# Mutating a nanobody against flagellar protein FlgN

Target, FlgN from Sphingomonadaceae (possibly one domain of it): MTNQRRAERASRSARYLSEEKFQALTGQVQTSYEKLDELLAHMLRMHADMIDTARTAGLEPEKGQKLFRKLNTCVSDLVISREDLVGAHLEATRIRMRTNQAERADGCYSPRPLIEGHQNGIRLVG

Starting nanobody: QVQLQESGGGLVQAGGSLRLSCAASGSISSSSPMGWYRQAPGKQREFVAISFLNLLIYAGSVKGRFTISRDNAKNTVYLQMNSLEPEDTAVYYCNVYKGSVDYWGQGTQVTVSA

In silico complex, binder last:
Amino acid sequence: MTNQRRAERASRSARYLSEEKFQALTGQVQTSYEKLDELLAHMLRMHADMIDTARTAGLEPEKGQKLFRKLNTCVSDLVISREDLVGAHLEATRIRMRTNQAERADGCYSPRPLIEGHQNGIRLVG
Amino acid sequence: QVQLQESGGGLVQAGGSLRLSCAASGSISSSSPMGWYRQAPGKQREFVAISFLNLLIYAGSVKGRFTISRDNAKNTVYLQMNSLEPEDTAVYYCNVYKGSVDYWGQGTQVTVSA
Repeated sequence: MTNQRRAERASRSARYLSEEKFQALTGQVQTSYEKLDELLAHMLRMHADMIDTARTAGLEPEKGQKLFRKLNTCVSDLVISREDLVGAHLEATRIRMRTNQAERADGCYSPRPLIEGHQNGIRLVG
Repeated sequence: QVQLQESGGGLVQAGGSLRLSCAASGSISSSSPMGWYRQAPGKQREFVAISFLNLLIYAGSVKGRFTISRDNAKNTVYLQMNSLEPEDTAVYYCNVYKGSVDYWGQGTQVTVSA
């Protein structure tokens, strides 16, 4: 057994939890996307309910305008936050690809590119 | 109270295109979120695209390939699906959220063969 093989084994051992932690981190990222999408769907429904409630109550359009602008900004900010999470995930993946873990982690990348699927999930018009 | 009818599904080869339509029986304003969800066998229903006010929101897996559009005068939403992949195979459901109720269509099958 050569010193290079021992150094490589020690480097792998030092990154042994790295493979397990990478799988856990990938799961955390997926969960984060799911929770963000869940929150977005909820906020859209809440925003729609508030518009309907104001209309039913006979609220004049100009009196609700500030509220609805703030709600729209809140939703838009969530969209931006989701895009930032995708960007952070991509950057972390690029850093990992520069390590020995990318060579061992062939199974960490599914045939569907998870990163690409979440990078461009929400688009605002205007 | 709102009834939804999807159309335009079918069988298509990978790389192909389909256009889905969904007509609503009642008046639907832009302040009612309206869009598309899909469900593949053995999976949970997931969002695909939603139109709400000035917002168009897409699932990451379909962004750049799918385009939602909405004709409020016809109470109809469309989903243009380009560059289809086998992973897009699912039953596609139209959805409208109005009066604190989600309304769903019966679904239209989209099958993308390799």

The site lies mainly on helices of the target, where nonpolar L40, A41, L44, A48, I51, V75 and V79 sit alongside charged D37, R45, D49, D52 and R55. Numbering is sequential along each chain and follows no antibody scheme.

All structures and changes in binding are predicted, not measured. Each mutant is compared with the parent sequence, the best design so far. The first parent is the starting nanobody, which the model cannot place on the target with confidence.

## N95F and S100V

Two polar CDR3 residues become hydrophobic, and neither has known contacts. Assessed for binding, the mutant is predicted to hold the target less strongly than the parent sequence. Its placement is also uncertain, so contacts cannot explain the loss. Both mutations are dropped.

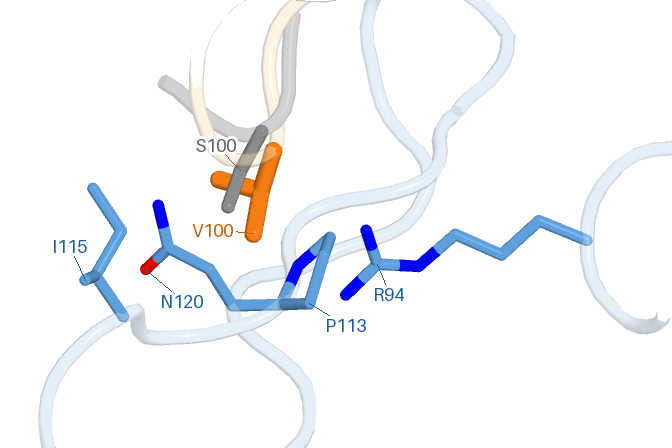
S100V near target R94, P113, I115 and N120, with the old binder laid onto the new pose (old side chain gray, new orange, target residues blue). Each close-up shows one of several predicted models, with close polar atoms joined by dashes; the text goes by what most predictions agree on, which may be fewer bonds.

## G99R

A CDR3 glycine with no assignable partner gains a long, positive side chain. Relative to the parent sequence, G99R weakens the predicted association. No reliable pose emerges to suggest why, and glycine stays.

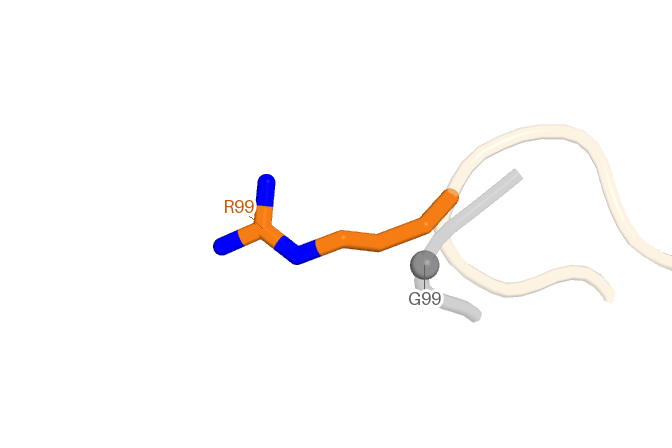
G99R, with the old binder laid onto the new pose and no target residue close enough to draw.

## Y97N

CDR3 Y97, its contacts unresolved, trades its ring for a small amide. Given Y97N, the model expects diminished binding. The ring may matter, though the pose is too uncertain to show how. The mutation is discarded.

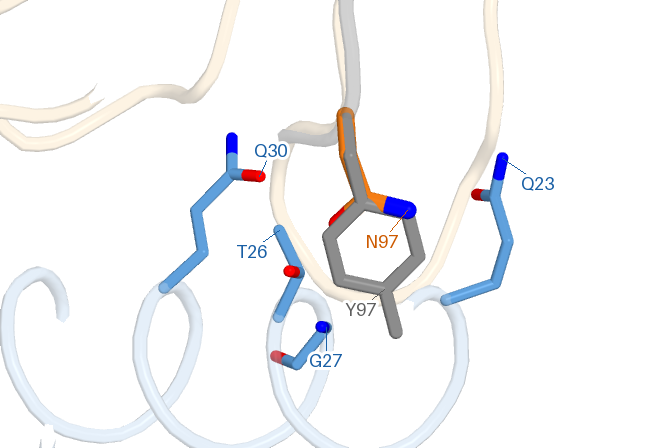
Y97N near target Q23, T26, G27 and Q30, with the old binder laid onto the new pose.

## Y97E

The same tyrosine becomes a negatively charged glutamate. This mutant is computed to bind less strongly than the parent sequence, again without a trustworthy pose. Neither an amide nor an acid seems to stand in for the ring, so Y97 remains.

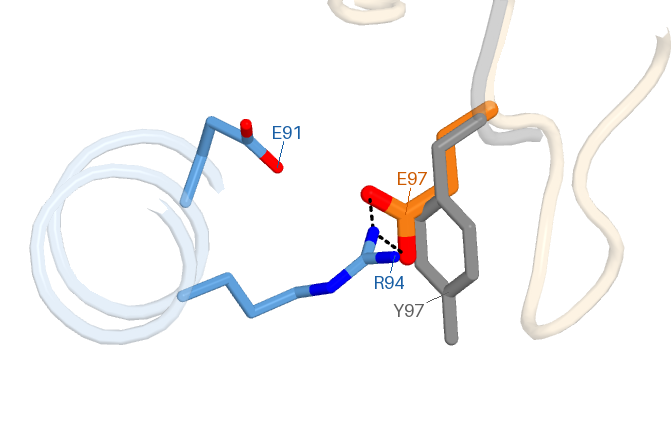
Y97E near target E91 and R94, with the old binder laid onto the new pose.

## P33I and Y58M

CDR1 P33 and CDR2 Y58, both without established contacts, take more flexible hydrophobic side chains. The pair weakens the modelled association relative to the parent sequence. Placement stays uncertain and the effects cannot be separated. Neither is kept.

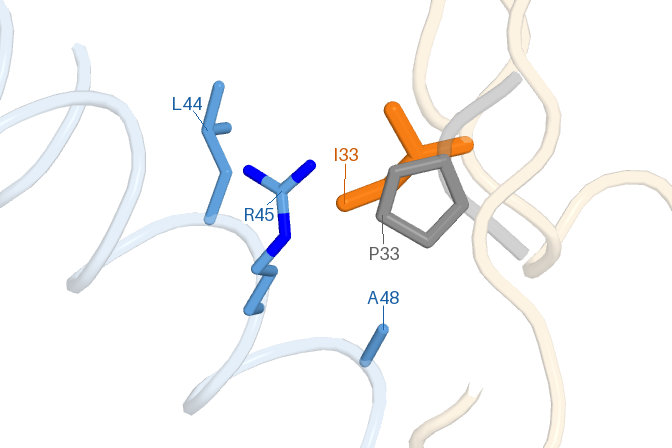
P33I with target L44, R45 and A48.

## I57Y and A59K

In CDR2, I57 becomes aromatic and A59 becomes positive. Neither old residue has defined partners. Given these mutations, the model expects improved binding.

The nanobody now has an interpretable pose. Its Y57 lies against target L40, L44, V75 and V79, while K59 just reaches target D37 and R82. A broad ring covering a hydrophobic patch plausibly helps, although this mutant cannot divide the credit. Both mutations enter the parent sequence.

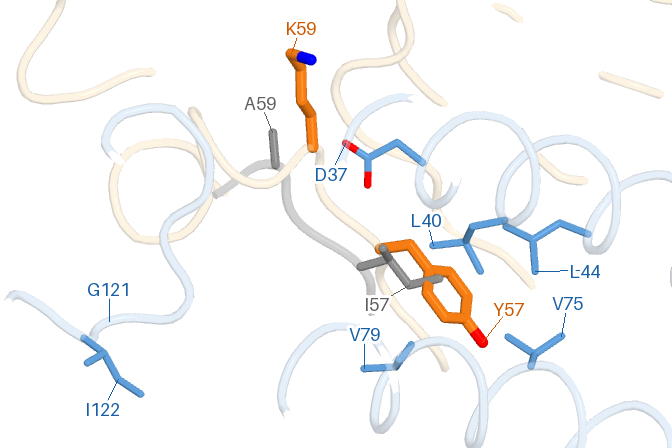
I57Y and A59K with target residues including D37, L40, L44, V75 and V79.

## G99L

CDR3 G99, which grazes target D52, becomes leucine. The mutant is predicted to bind more strongly than the parent sequence.

L99 rests against target D52 and hydrogen bonds to it through the backbone. Elsewhere, framework F47 meets target A41 and binder K59 closes into a salt bridge with target D37, while binder Y57 loses target V79. Leucine may steady the loop and add useful surface. Simply replacing glycine seems insufficient, since arginine did not help the starting design. G99L is carried forward.

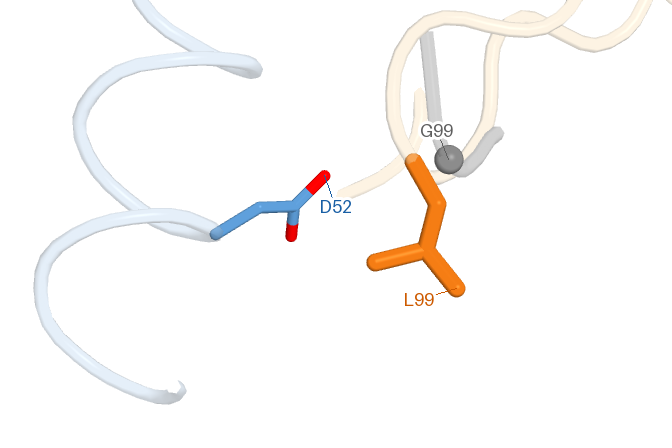
G99L with target D52.

## P33A

CDR1 P33, which sits against target A48, becomes alanine. Relative to the parent sequence, this weakens the computed association. A33 makes no lasting contact, and binder N95 loses its hydrogen bond to target R45. Proline probably supplies both a close fit and a loop shape that supports nearby contacts, so it stays.

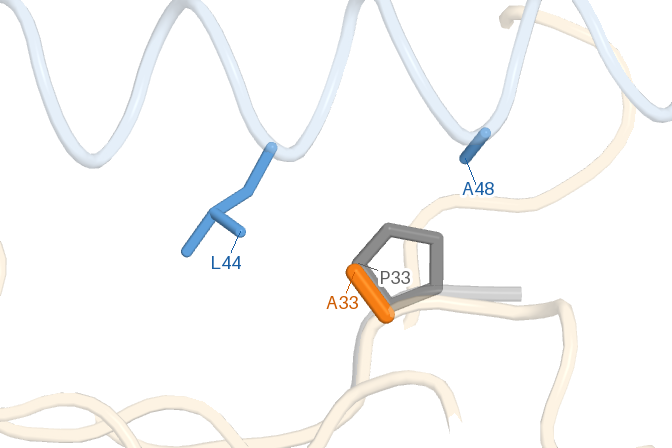
P33A with target L44 and A48.

## L56N

CDR2 L56, which has no persistent target contact, becomes asparagine. Given L56N, the model expects better binding. N56 does not engage the target either, so contacts leave the gain unexplained. A polar residue may simply suit a position outside the interface. L56N joins the parent sequence.

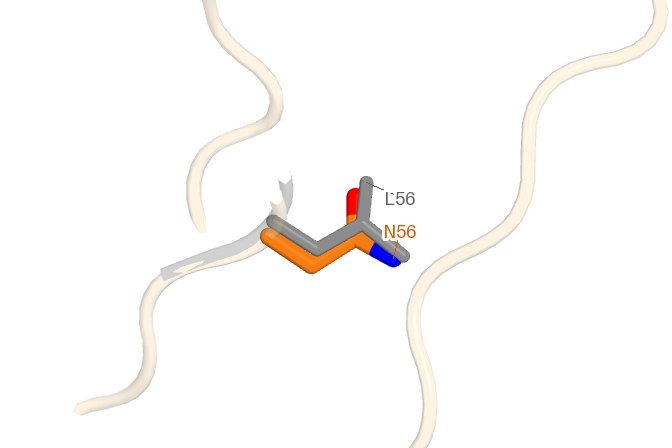
L56N, with no target residue close enough to draw.

## N95V

CDR3 N95 hydrogen bonds to target R45 and is replaced by valine. The mutant is predicted to bind far less strongly than the parent sequence. V95 only brushes the arginine, and its side chain cannot accept a hydrogen bond. That likely explains the loss and agrees with the earlier mutant containing N95F. Asparagine is retained.

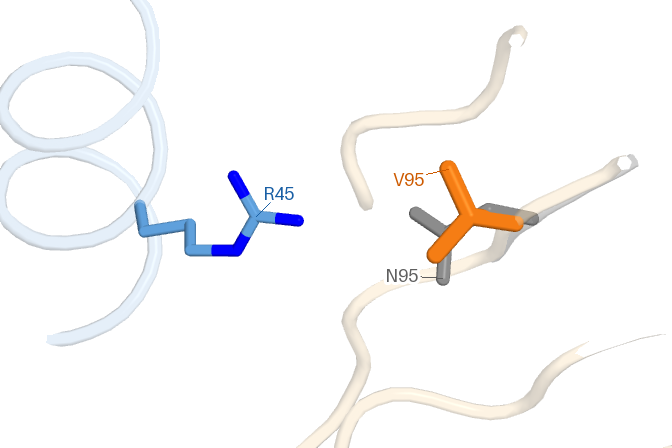
N95V with target R45.

## S29P, M34R and L55Q

S29 and M34 in CDR1 and L55 in CDR2 change together, and none contacts the target steadily. Relative to the parent sequence, the combination strengthens the predicted association.

P29 and R34 remain out of steady contact, Q55 lightly touches target N72, and binder S31 now packs against target I51. The benefit may come indirectly from loop shape, but no single mutation can be credited. All three are carried forward.

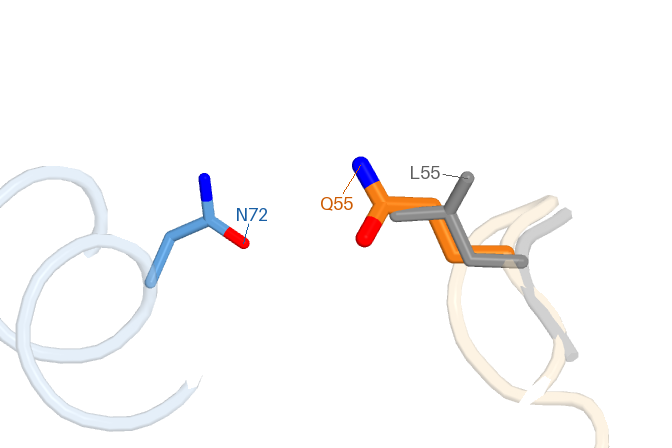
L55Q with target N72.

## D102E

CDR3 D102, salt-bridged to target R45, is lengthened by one methylene. Given D102E, the model expects reduced binding. E102 keeps the charge but hardly meets the arginine, and binder S31 loses its packing with target I51. In this setting the shorter acid seems to position its carboxylate better. D102 stays.

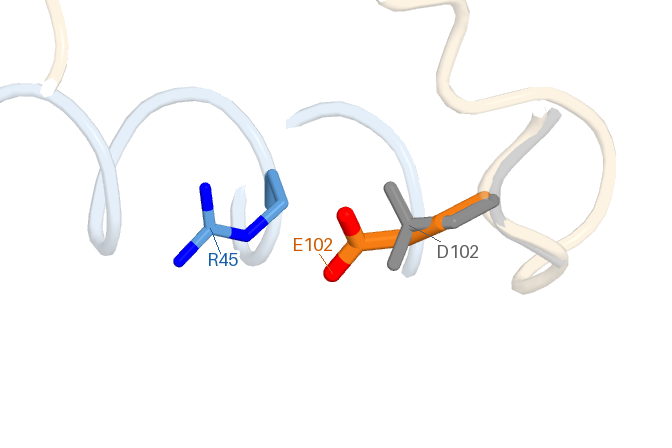
D102E with target R45.

## F52H, L99D and D102Q

CDR2 F52 covers target L44, H47, A48 and I51, while in CDR3, L99 engages target D52 and D102 pairs with target R45. With all three replaced, the mutant is computed to bind much less strongly than the parent sequence.

The model can no longer place the nanobody reliably. A more polar ring, an acid beside target D52 and a neutralized salt-bridge partner could each contribute. None is kept.

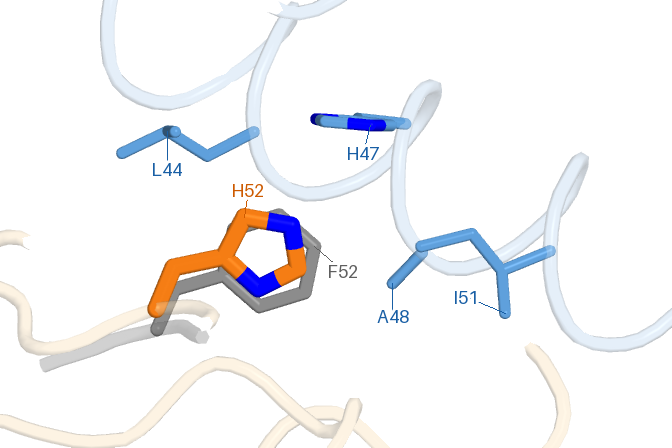
F52H with target L44, H47, A48 and I51.

## S31T, F52Y and Y97W

One residue in each CDR grows. Binder S31 touches target I51 and hydrogen bonds to target R55. Binder F52 covers the patch from L44 to I51, and binder Y97 lies along target R45 and D49, hydrogen bonding to the latter. Relative to the parent sequence, the mutations weaken the modelled association.

T31 only skims target A48, D52 and R55. Y52 gains hydrogen bonds to target H47 and the A48 backbone, but both it and binder L53 lose target I51. W97 keeps the tyrosine's contacts and adds a hydrogen bond to the target R45 backbone. The added bonds apparently fail to repay what is lost around target I51 and R55, though no mutation is isolated. The set is dropped.

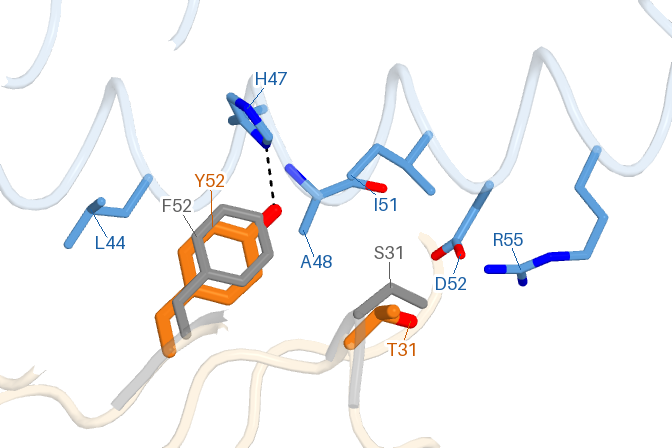
F52Y and S31T with target L44, H47, A48, I51, D52 and R55.

## F52Q

Binder F52 alone changes, giving up the ring that spans target L44, H47, A48 and I51. Given F52Q, the model expects diminished binding.

Q52 retains only target L44, adding a hydrogen bond to its backbone. Binder P33 also reaches that leucine, but binder S31 loses its bond to target R55 and binder L53 leaves target I51. This largely nonpolar patch seems to prefer a broad hydrophobic ring to a hydrogen-bonding group. F52 is retained.

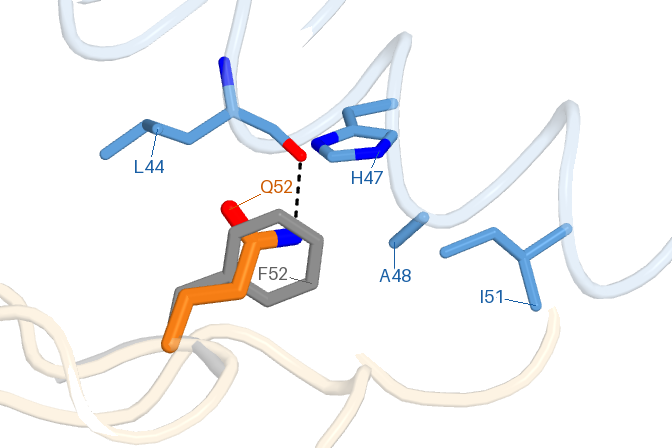
F52Q with target L44, H47, A48 and I51.

## Q55P

CDR2 Q55, in marginal contact with target N72, becomes proline. The mutant is predicted to bind far more weakly than the parent sequence. P55 has no stable partner, and binder L53 comes away from target I51. So slight a contact at position 55 hardly accounts for the loss; more likely, proline's constrained backbone distorts CDR2. Q55 stays.

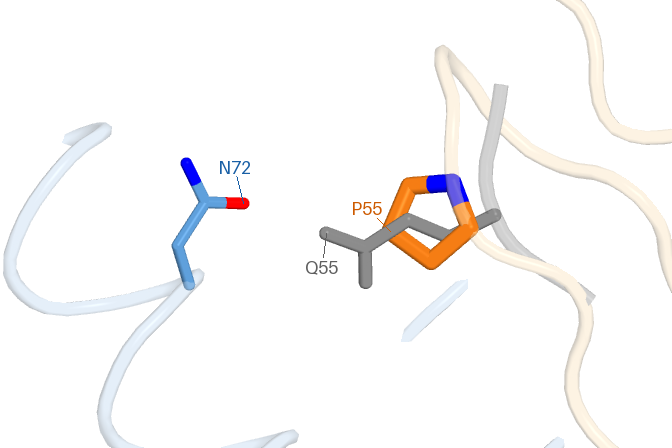
Q55P with target N72.

## Y57I

CDR2 Y57, lying against target L40, L44 and V75, reverts to isoleucine. Relative to the parent sequence, this greatly weakens the predicted association.

I57 touches the same residues, and binder Q55 even gains a hydrogen bond to target N72, so the contacts do not explain the result. The larger ring may cover the patch more fully. The reversion does show that Y57 matters in its own right here, and it is kept.

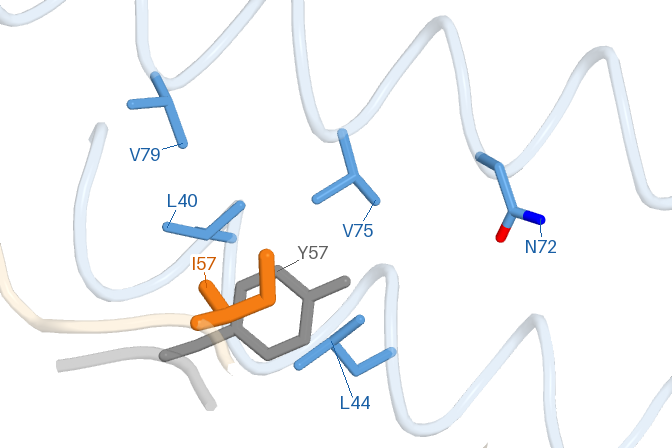
Y57I with target L40, L44, N72, V75 and V79.

## Q55R, Y97L and D102E

In the parent, Q55 grazes target N72, Y97 engages target R45 and D49, and D102 pairs with target R45. Given the three mutations, the model expects sharply diminished binding.

The binder's new R55 only brushes target N72 and S76. L97 keeps target R45 but loses D49, and binder S31 slips off target I51. E102 does form the salt bridge this time, so glutamate can reach its partner in some settings. Losing the tyrosine is a plausible cause, in line with Y97N and Y97E, but is not isolated. The parent sequence stands.

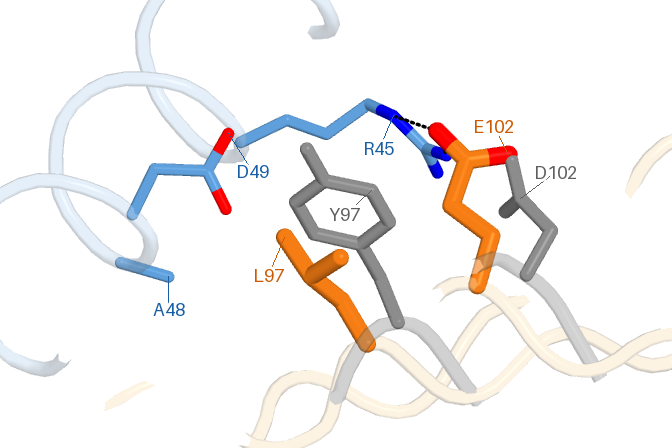
Y97L and D102E with target R45, A48 and D49.

## The resulting design

The best design carries S29P, M34R, L55Q, L56N, I57Y, A59K and G99L. It is predicted to bind far better than the starting nanobody, and its interface is modelled with moderate confidence.

Final sequence: QVQLQESGGGLVQAGGSLRLSCAASGSIPSSSPRGWYRQAPGKQREFVAISFLNQNYYKGSVKGRFTISRDNAKNTVYLQMNSLEPEDTAVYYCNVYKLSVDYWGQGTQVTVSA

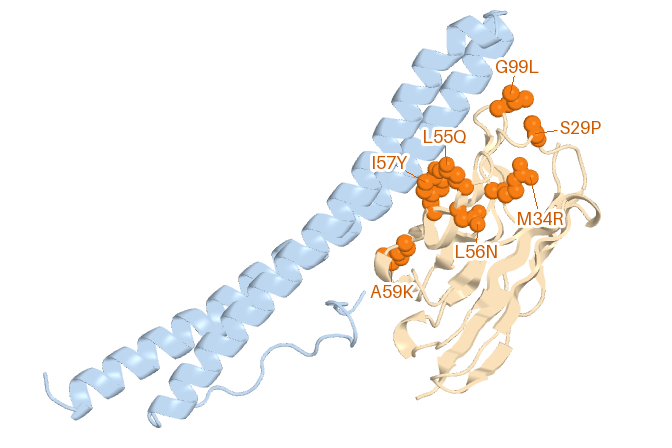
The whole final complex, with the target pale blue, the binder pale orange and side chains that differ from the start as orange spheres.

## What FlgN wants from a binder

The predictions favor aromatic cover for the target's nonpolar surface: binder Y57 over L40, L44 and V75, and binder F52 over L44, H47, A48 and I51. Binder P33, F47, I50 and L53 complete this packing.

Around that core, they favor well-placed polar partners. Target R45 takes hydrogen bonds from binder Y37 and N95 and a salt bridge from the short acid D102. Target D49 pairs with the hydroxyls of binder Y97 and S100, and target R55 with binder S31. Target D37 meets the binder's positive K59 and the G60 backbone, while target D52 meets binder L99. Polar amides are accommodated at binder positions 55 and 56, on the periphery.

The predictions disfavor removing the rings at binder positions 33, 52, 57 and 97, making 95 hydrophobic, lengthening the acid at 102, or putting proline at 55. They also argue against gaining hydrogen bonds at the expense of packing around target I51.